Engineer: The target is a type IV restriction endonuclease Mrr domain-containing protein from Bacillota: MEYDFKYLVDRYTLPGAREKFEKICIEIFQEKIGPLAKEAAVSQGDDGIDVLVGDLDDRPSIYQCKFFIDGIGDSQKQQIRESFRTVITKHPNISSWYLCVPIGLKINELSWWSRWKSKMQAEHKIKIELCDGAFLLKEFKK

The starting design is a 66-residue minibinder: MTEEEDERITAELSAELRRLEAEYIAAAKNPGGKKEQRRLNRLIYPIENELDRREERAVARRAARQ

Co-folded model of the target and the binder:
Amino acid sequence: MEYDFKYLVDRYTLPGAREKFEKICIEIFQEKIGPLAKEAAVSQGDDGIDVLVGDLDDRPSIYQCKFFIDGIGDSQKQQIRESFRTVITKHPNISSWYLCVPIGLKINELSWWSRWKSKMQAEHKIKIELCDGAFLLKEFKK
Amino acid sequence: MTEEEDERITAELSAELRRLEAEYIAAAKNPGGKKEQRRLNRLIYPIENELDRREERAVARRAARQ
């Protein structure tokens, strides 16, 4: 039984696994969750995909999907911090920011995430949450 | 290095980080501000990494005293 998306790298090349993960995230957020919340819009860039969800004219949520298939080291932390800084500069009125990753975080990674999240929520009054592989797989399967 | 000295250096790094972040946000208001934001990120990243390491050490010290 699969509990996250690590299996993708057993079945595909790394670029193929990334592509499959991104398609799954689009299905979850744009096609399943978006219509229930009001609407959704997908934006693509070099770092992965972003899905804005809710009332896009007023305080939407943003789901930033990153293919961190091998965990979160210094490079991934840097990408997370930069992505959040970019979003709050471009979209200062978002209500929530979600980091979406294909696997679960290890204890030390969760410790980092919790501390960083607490600081950012205090500074910017934005809800910050993690959608890990287990959450995403559950949503994908309904 | 003593805990007091570590805490002082951490506070100095945190203050510098806040200054750089304010400059980052201000740069977004100007034409050509993306180049300045990239320059600021290069200054911000090492500080953030060092603060993470220092916080991890502080957590480990508290756990060891338990």
């Amino acid at each position: 039984m699969e509990y996250d998306f690590k299996y993708l790298v057993d079945r595909y090349t790394l670029p193929g696994a990334r592509e499959k993960f991104e398609k799954i995230c689009i299905e979850i957020f744009q096609e399943k969750i978006g219509p229930l919340a009001k609407e959704a819009a997908v934006s693509q860039g070099d770092d992965g995909i972003d899905v804005l969800v809710g009332d896009l004219d007023d305080r939407p949520s943003i789901y930033q999907c990153k293919f961190f298939i091998d965990g979160i080291g210094d490079s991934q932390k840097q990408q997370i911090r930069e992505s959040f800084r970019t979003v709050i500069t471009k979209h200062p009125n978002i209500s929530s920011w979600y980091l979406c990753v294909p696997i679960g975080l290890k204890i030390n990674e969760l410790s980092w995430w919790s501390r960083w999240k607490s600081k950012m929520q205090a500074e910017h009054k934005i809800k910050i949450e993690l959608c890990d592989g287990a959450f995403l797989l559950k949503e994908f399967k309904k | 290095m003593t805990e007091e000295e570590d805490e002082r250096i951490t506070a100095e790094l945190s203050a510098e980080l806040r200054r750089l972040e304010a400059e980052y946000i201000a740069a977004a208001k100007n034409p050509g501000g993306k180049k300045e934001q990239r320059r600021l990120n290069r200054l911000i990243y090492p500080i953030e990494n060092e603060l993470d390491r220092r916080e991890e050490r502080a957590v480990a010290r508290r756990a060891a005293r338990q």

How does it sit?

Analyst: Every structure and binding outcome discussed here is computed rather than measured. The binder lays its second helix across a helical, largely basic target surface. Binder E48 forms salt bridges with target R81 and R85, D52 with R81, E55 with R115 and K119, and E56 with K77. Binder I44 and, from the first helix, Y24 rest against target R85. Every residue we discuss numbered 74 or higher is the target's; the others are the binder's.

Engineer: What does N41Y do?

Analyst: Predicted binding is reduced. The asparagine hydrogen-bonds to target R85, and a bulky tyrosine probably cannot reproduce that geometry. The candidate has no reliable placement, so its new contacts are unknown.

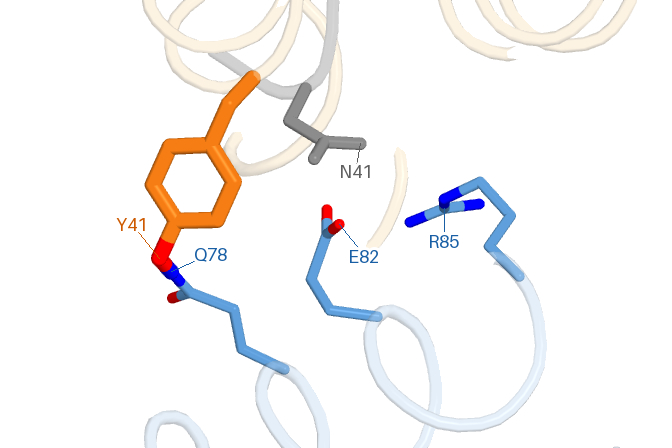
N41Y near target Q78, E82 and R85, with the old side chain gray, the new one orange and target residues blue. These views use one predicted model apiece and draw its polar contacts as dashes; the text counts only contacts that most of the models share.

Engineer: And I44E?

Analyst: It scores far below the parent sequence, with no dependable pose. An acid beside target R85 sounds attractive, but isoleucine packs against that arginine, and its nonpolar surface may matter more than another charge.

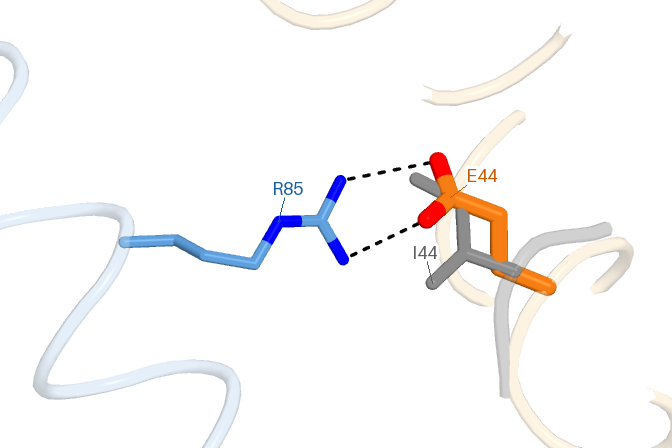
I44E beside target R85.

Engineer: What about E48D+E55Q?

Analyst: The pair is predicted to be deleterious. Aspartate shortens the reach toward target R81 and R85, while glutamine removes the charge facing R115 and K119. Either could be responsible, and the resulting arrangement is uncertain.

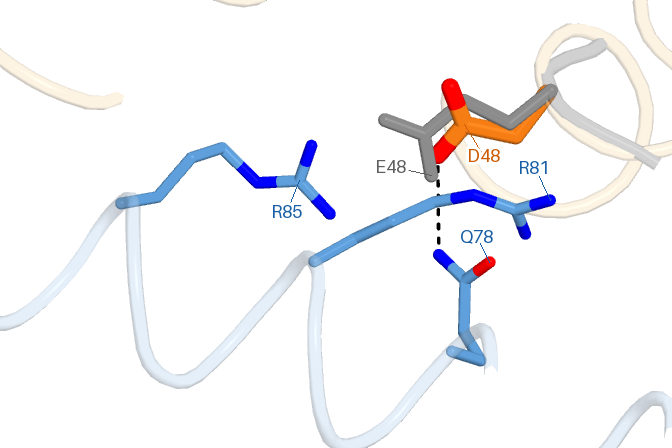
E48D with target Q78, R81 and R85.

Engineer: How does Y24E+E55Y fare?

Analyst: It is inferior by the score and cannot be placed with confidence. It removes both the ring lying against target R85 and the acid pairing with R115 and K119. Ring and acid apparently cannot trade places.

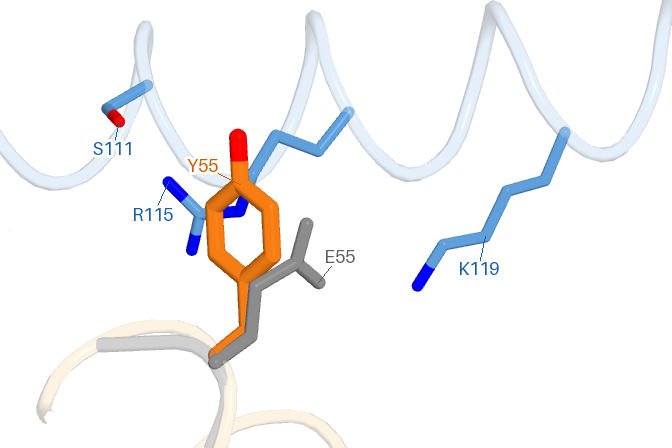
E55Y laid onto the parent's pose, near target S111, R115 and K119.

Engineer: And E21N+E48M+D52E?

Analyst: Predicted binding is sharply reduced. Binder E21 sits near target E123, so neutralizing it might ease repulsion, but both acids pairing with target R81 also change: one loses its charge and the other lengthens. Disruption there is plausible, though no trustworthy pose confirms it.

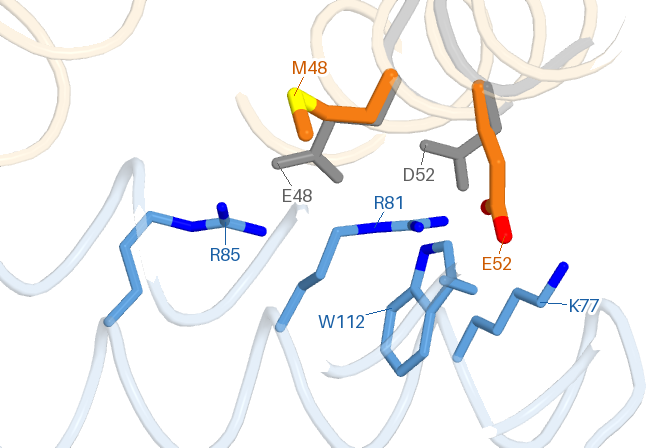
D52E and E48M laid onto the parent's pose, with target K77, R81, R85 and W112.

Engineer: What happens with N49R+D52I?

Analyst: It is predicted to diminish binding greatly. In the parent, N49 hydrogen-bonds to target R81, while D52 pairs with R81 and hydrogen-bonds to W112. The new geometry is unresolved, but a cation and a hydrocarbon seem poor replacements for those partners.

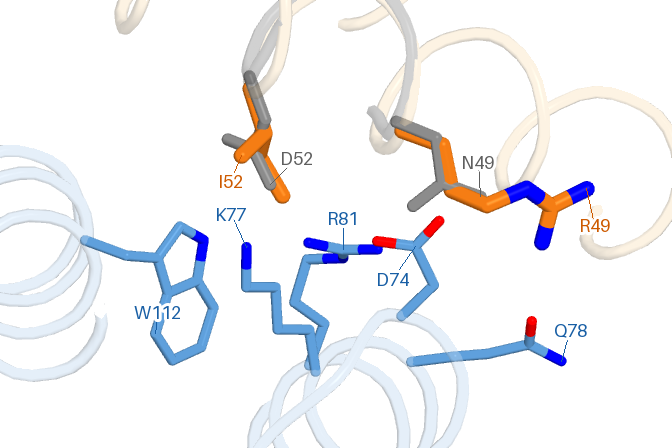
D52I and N49R laid onto the parent's pose, with target D74, K77, Q78, R81 and W112.

Engineer: What about R18H+E21N, on the first helix?

Analyst: That scores far below the parent sequence, without a settled pose. Binder R18 only grazes target E123, and E21 puts a like charge near it. Those contacts do not explain so large a drop.

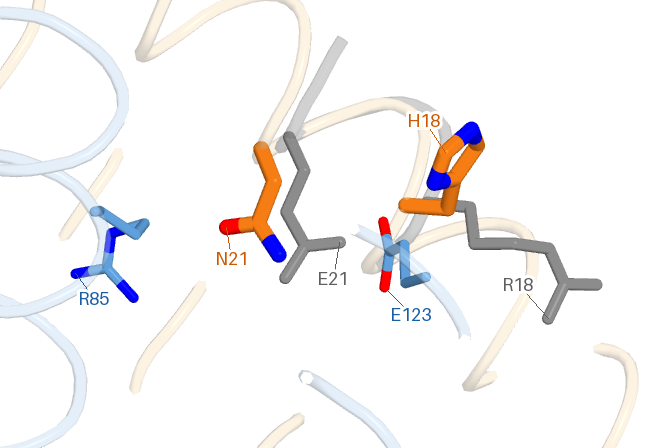
E21N and R18H with target R85 and E123.

Engineer: And R18N+Y45L+E56D?

Analyst: Predicted binding is reduced. Binder Y45 lies against target Q78 and E82, giving E82 a hydrogen bond that leucine cannot make. The acid facing target K77 also shortens, and the arginine near E123 goes. With three substitutions and an uncertain placement, the cause stays open.

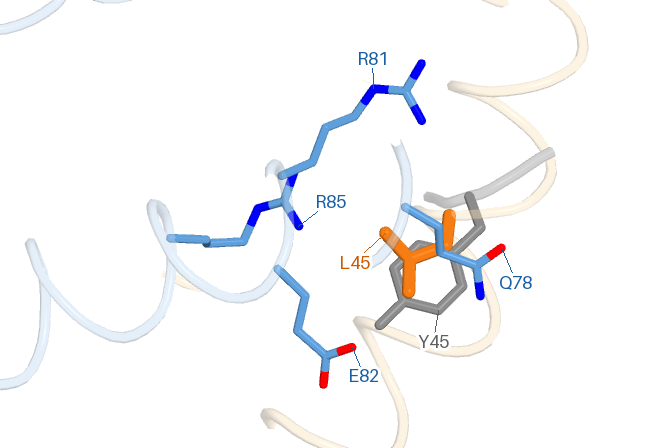
Y45L among target Q78, R81, E82 and R85.

Engineer: How about Y24H+I44D?

Analyst: It is predicted to be strongly deleterious. Both original side chains press against target R85, and smaller, more polar replacements probably cover it poorly. No convincing complex emerges to check that against.

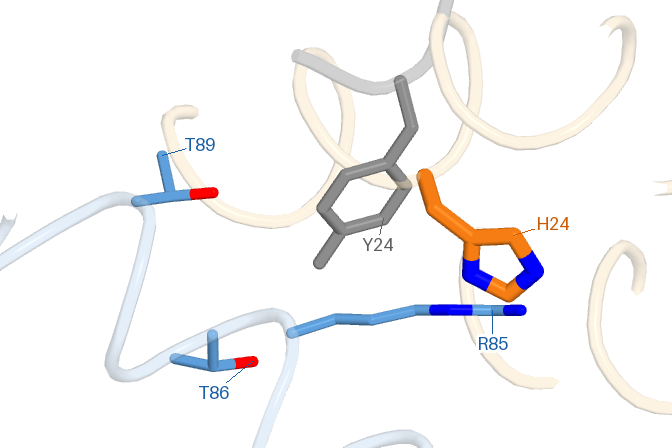
Y24H with target R85, T86 and T89.

Engineer: What does E48M do alone?

Analyst: Predicted binding falls steeply, leaving no reliable pose. Methionine has roughly glutamate's length but cannot form its salt bridges to target R81 and R85, which suggests that this position needs the charge.

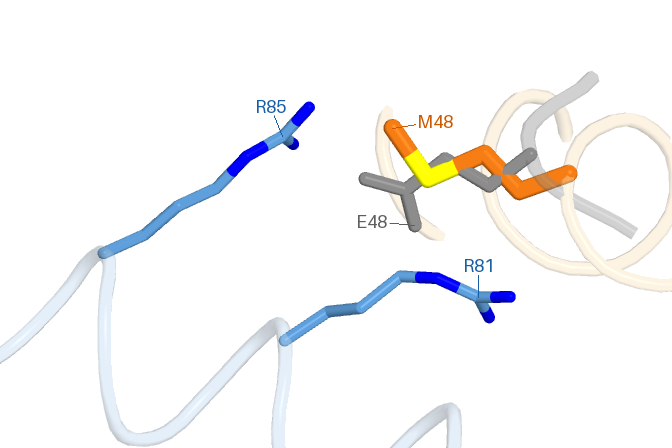
E48M beside target R81 and R85.

Engineer: And I44M+Y45P+N49T?

Analyst: Predicted binding is greatly improved, and this becomes the parent sequence. M44 keeps the packing against target R85, P45 touches Q78 but gives up E82, and T49 only brushes D74, Q78 and R81. Elsewhere, binder A28 meets target T89 and N41 meets E82, while E56 loses its bridge to K77. The helices may settle into a closer fit, though no single substitution can take the credit.

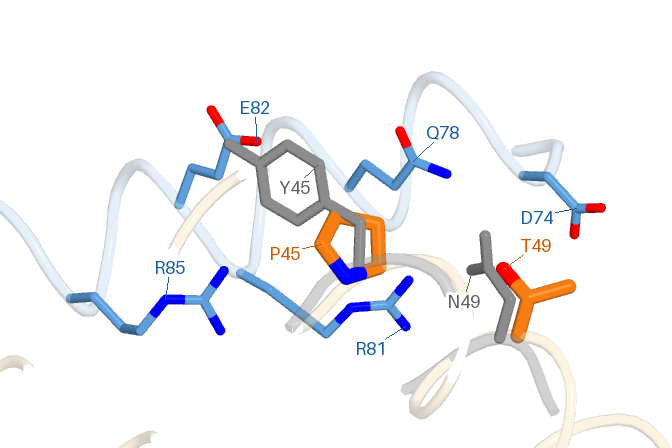
Y45P and N49T with target D74, Q78, R81, E82 and R85.

Engineer: What about P45A?

Analyst: It scores above the parent sequence and is carried forward. Both residues rest on target Q78, so contacts do not explain the gain. Alanine restores the backbone hydrogen-bond donor that proline lacks, which may steady the second helix.

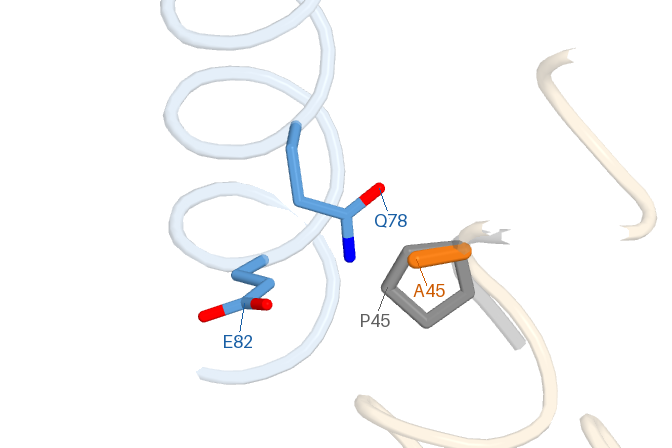
P45A near target Q78 and E82.

Engineer: How does A45L+E56R compare?

Analyst: It is far inferior by the score. Leucine still contacts target Q78, but may be too bulky there. Binder E56 was only skimming target R115, whereas R56 brings a positive charge close to K77. Crowding, repulsion or both could be responsible.

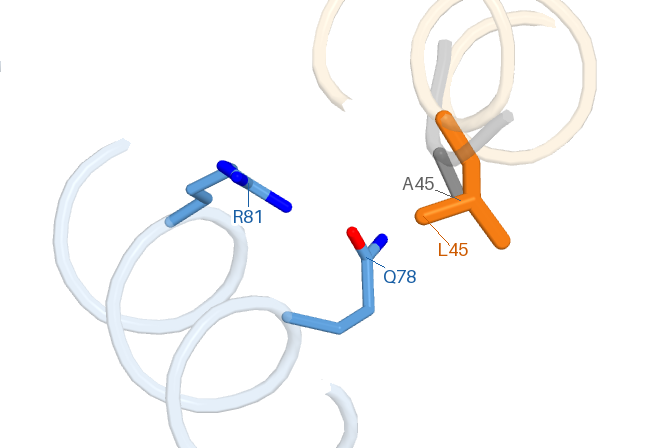
A45L with target Q78 and R81.

Engineer: And Y24W?

Analyst: It is predicted to diminish binding. The larger ring keeps target R85 and T89 and adds T86. However, binder A28 leaves T89, and E48 loses its salt bridge to R81 while gaining a hydrogen bond to Q78. The extra bulk seems to displace more valuable contacts.

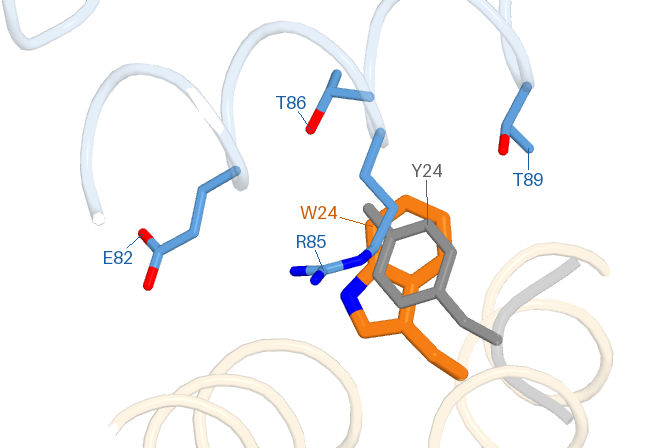
Y24W with target E82, R85, T86 and T89.

Engineer: What does E55D do?

Analyst: Predicted binding is reduced. Aspartate retains the bridges to target R115 and K119, and binder R18 gains contact with E123, but Y24 and A28 both come off T89. Perhaps the shorter acid keeps its partners by shifting the whole binder.

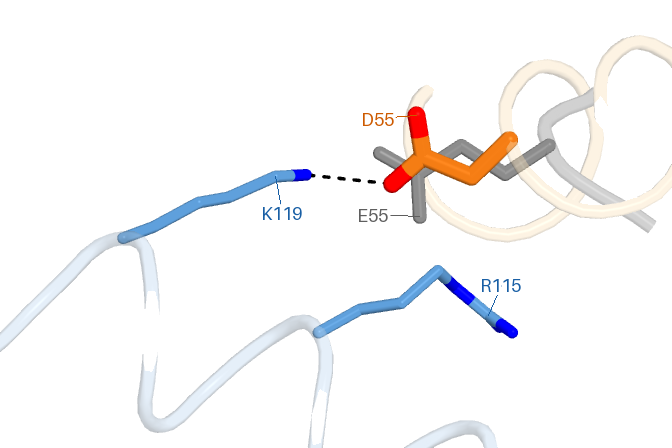
E55D facing target R115 and K119.

Engineer: What about E50A+R62K?

Analyst: The pair is predicted to be beneficial, giving a new parent sequence. Neither position touches the target consistently, before or after. Binder R53 gains a salt bridge to target D74 and E48 a hydrogen bond to Q78, although D52 now sits near the like charge of D74. The effect looks indirect, possibly through helix stability or freeing R53 from a neighbouring acid.

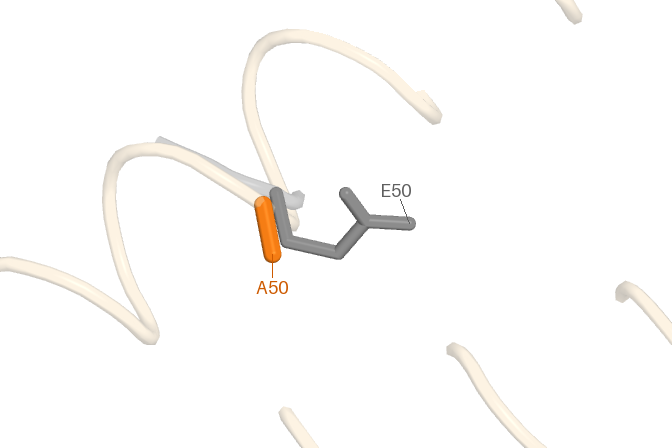
E50A, with no target residue close enough to be drawn.

Engineer: And A28G+E48D?

Analyst: That scores below the parent sequence. Glycine lacks the methyl group that met target T89, and D48 keeps both arginine bridges but loses Q78. Binder Y24 also leaves T89, and N41 loses its hydrogen bond to R85. New contacts from Y24 to T86 and from I25 to I88 apparently do not compensate.

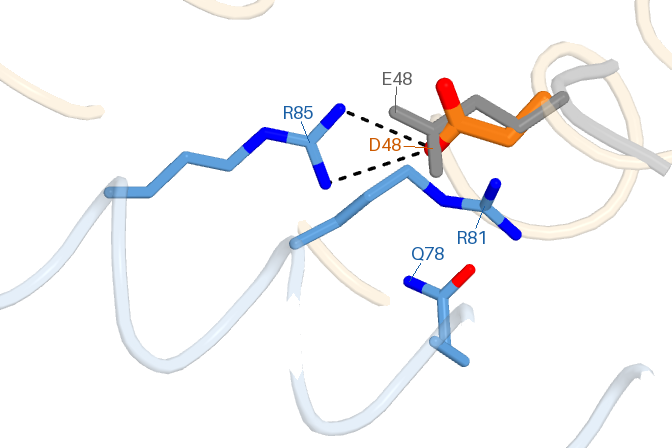
E48D beside target Q78, R81 and R85.

Engineer: How does E21Y fare?

Analyst: Predicted binding is essentially unchanged, so the parent sequence stays. Tyrosine removes the like charge near target E123, lies against R85 and H124, and hydrogen-bonds to H124, while binder E56 regains K77. Added contacts need not improve a prediction, and these do not explain the tie.

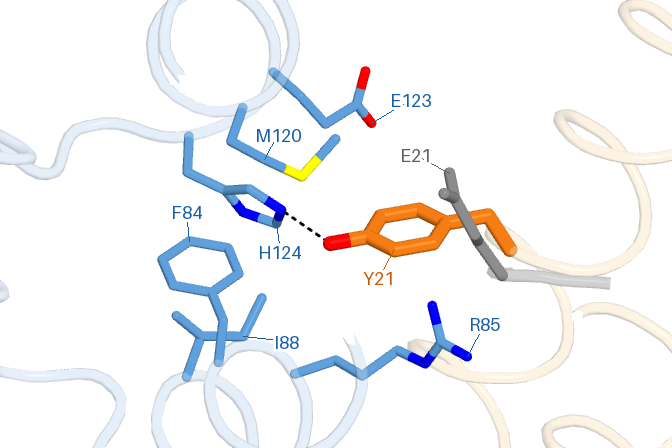
E21Y among target F84, R85, I88, M120, E123 and H124.

Engineer: Which design comes out best overall?

Analyst: The one carrying I44M+Y45A+N49T+E50A+R62K, which scores far above the start and has a confidently predicted interface: MTEEEDERITAELSAELRRLEAEYIAAAKNPGGKKEQRRLNRLMAPIETALDRREERAVARKAARQ

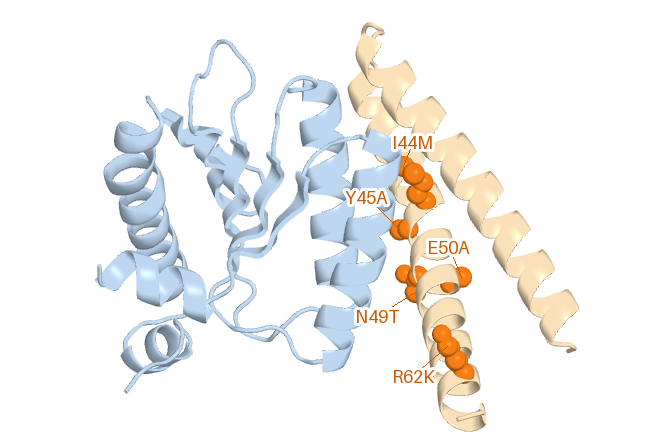
The final complex, with the target pale blue, the binder pale orange and side chains that differ from the start as orange spheres.

Engineer: So what does this target want from a binder?

Analyst: The predictions favor acids along the second helix, matched to the target's basic residues: E48 for R81 and R85, D52 for R81 and the neighbouring W112, and E55 for R115 and K119. Single substitutions support charge at 48 and glutamate's length at 55; the case for D52 rests on its contacts and on combined changes.

Around target R85, they favor tyrosine at binder position 24, a hydrogen-bonding asparagine at 41 and a nonpolar side chain at 44. Small residues suit the close approaches, with A45 against target Q78 and A28 against T89. They disfavor an acid at 44, a neutral residue at 48 and extra bulk at 24 or 41. Less certainly, since the substitutions came together, they also argue against leucine at 45 and a positive charge at 56, beside target K77.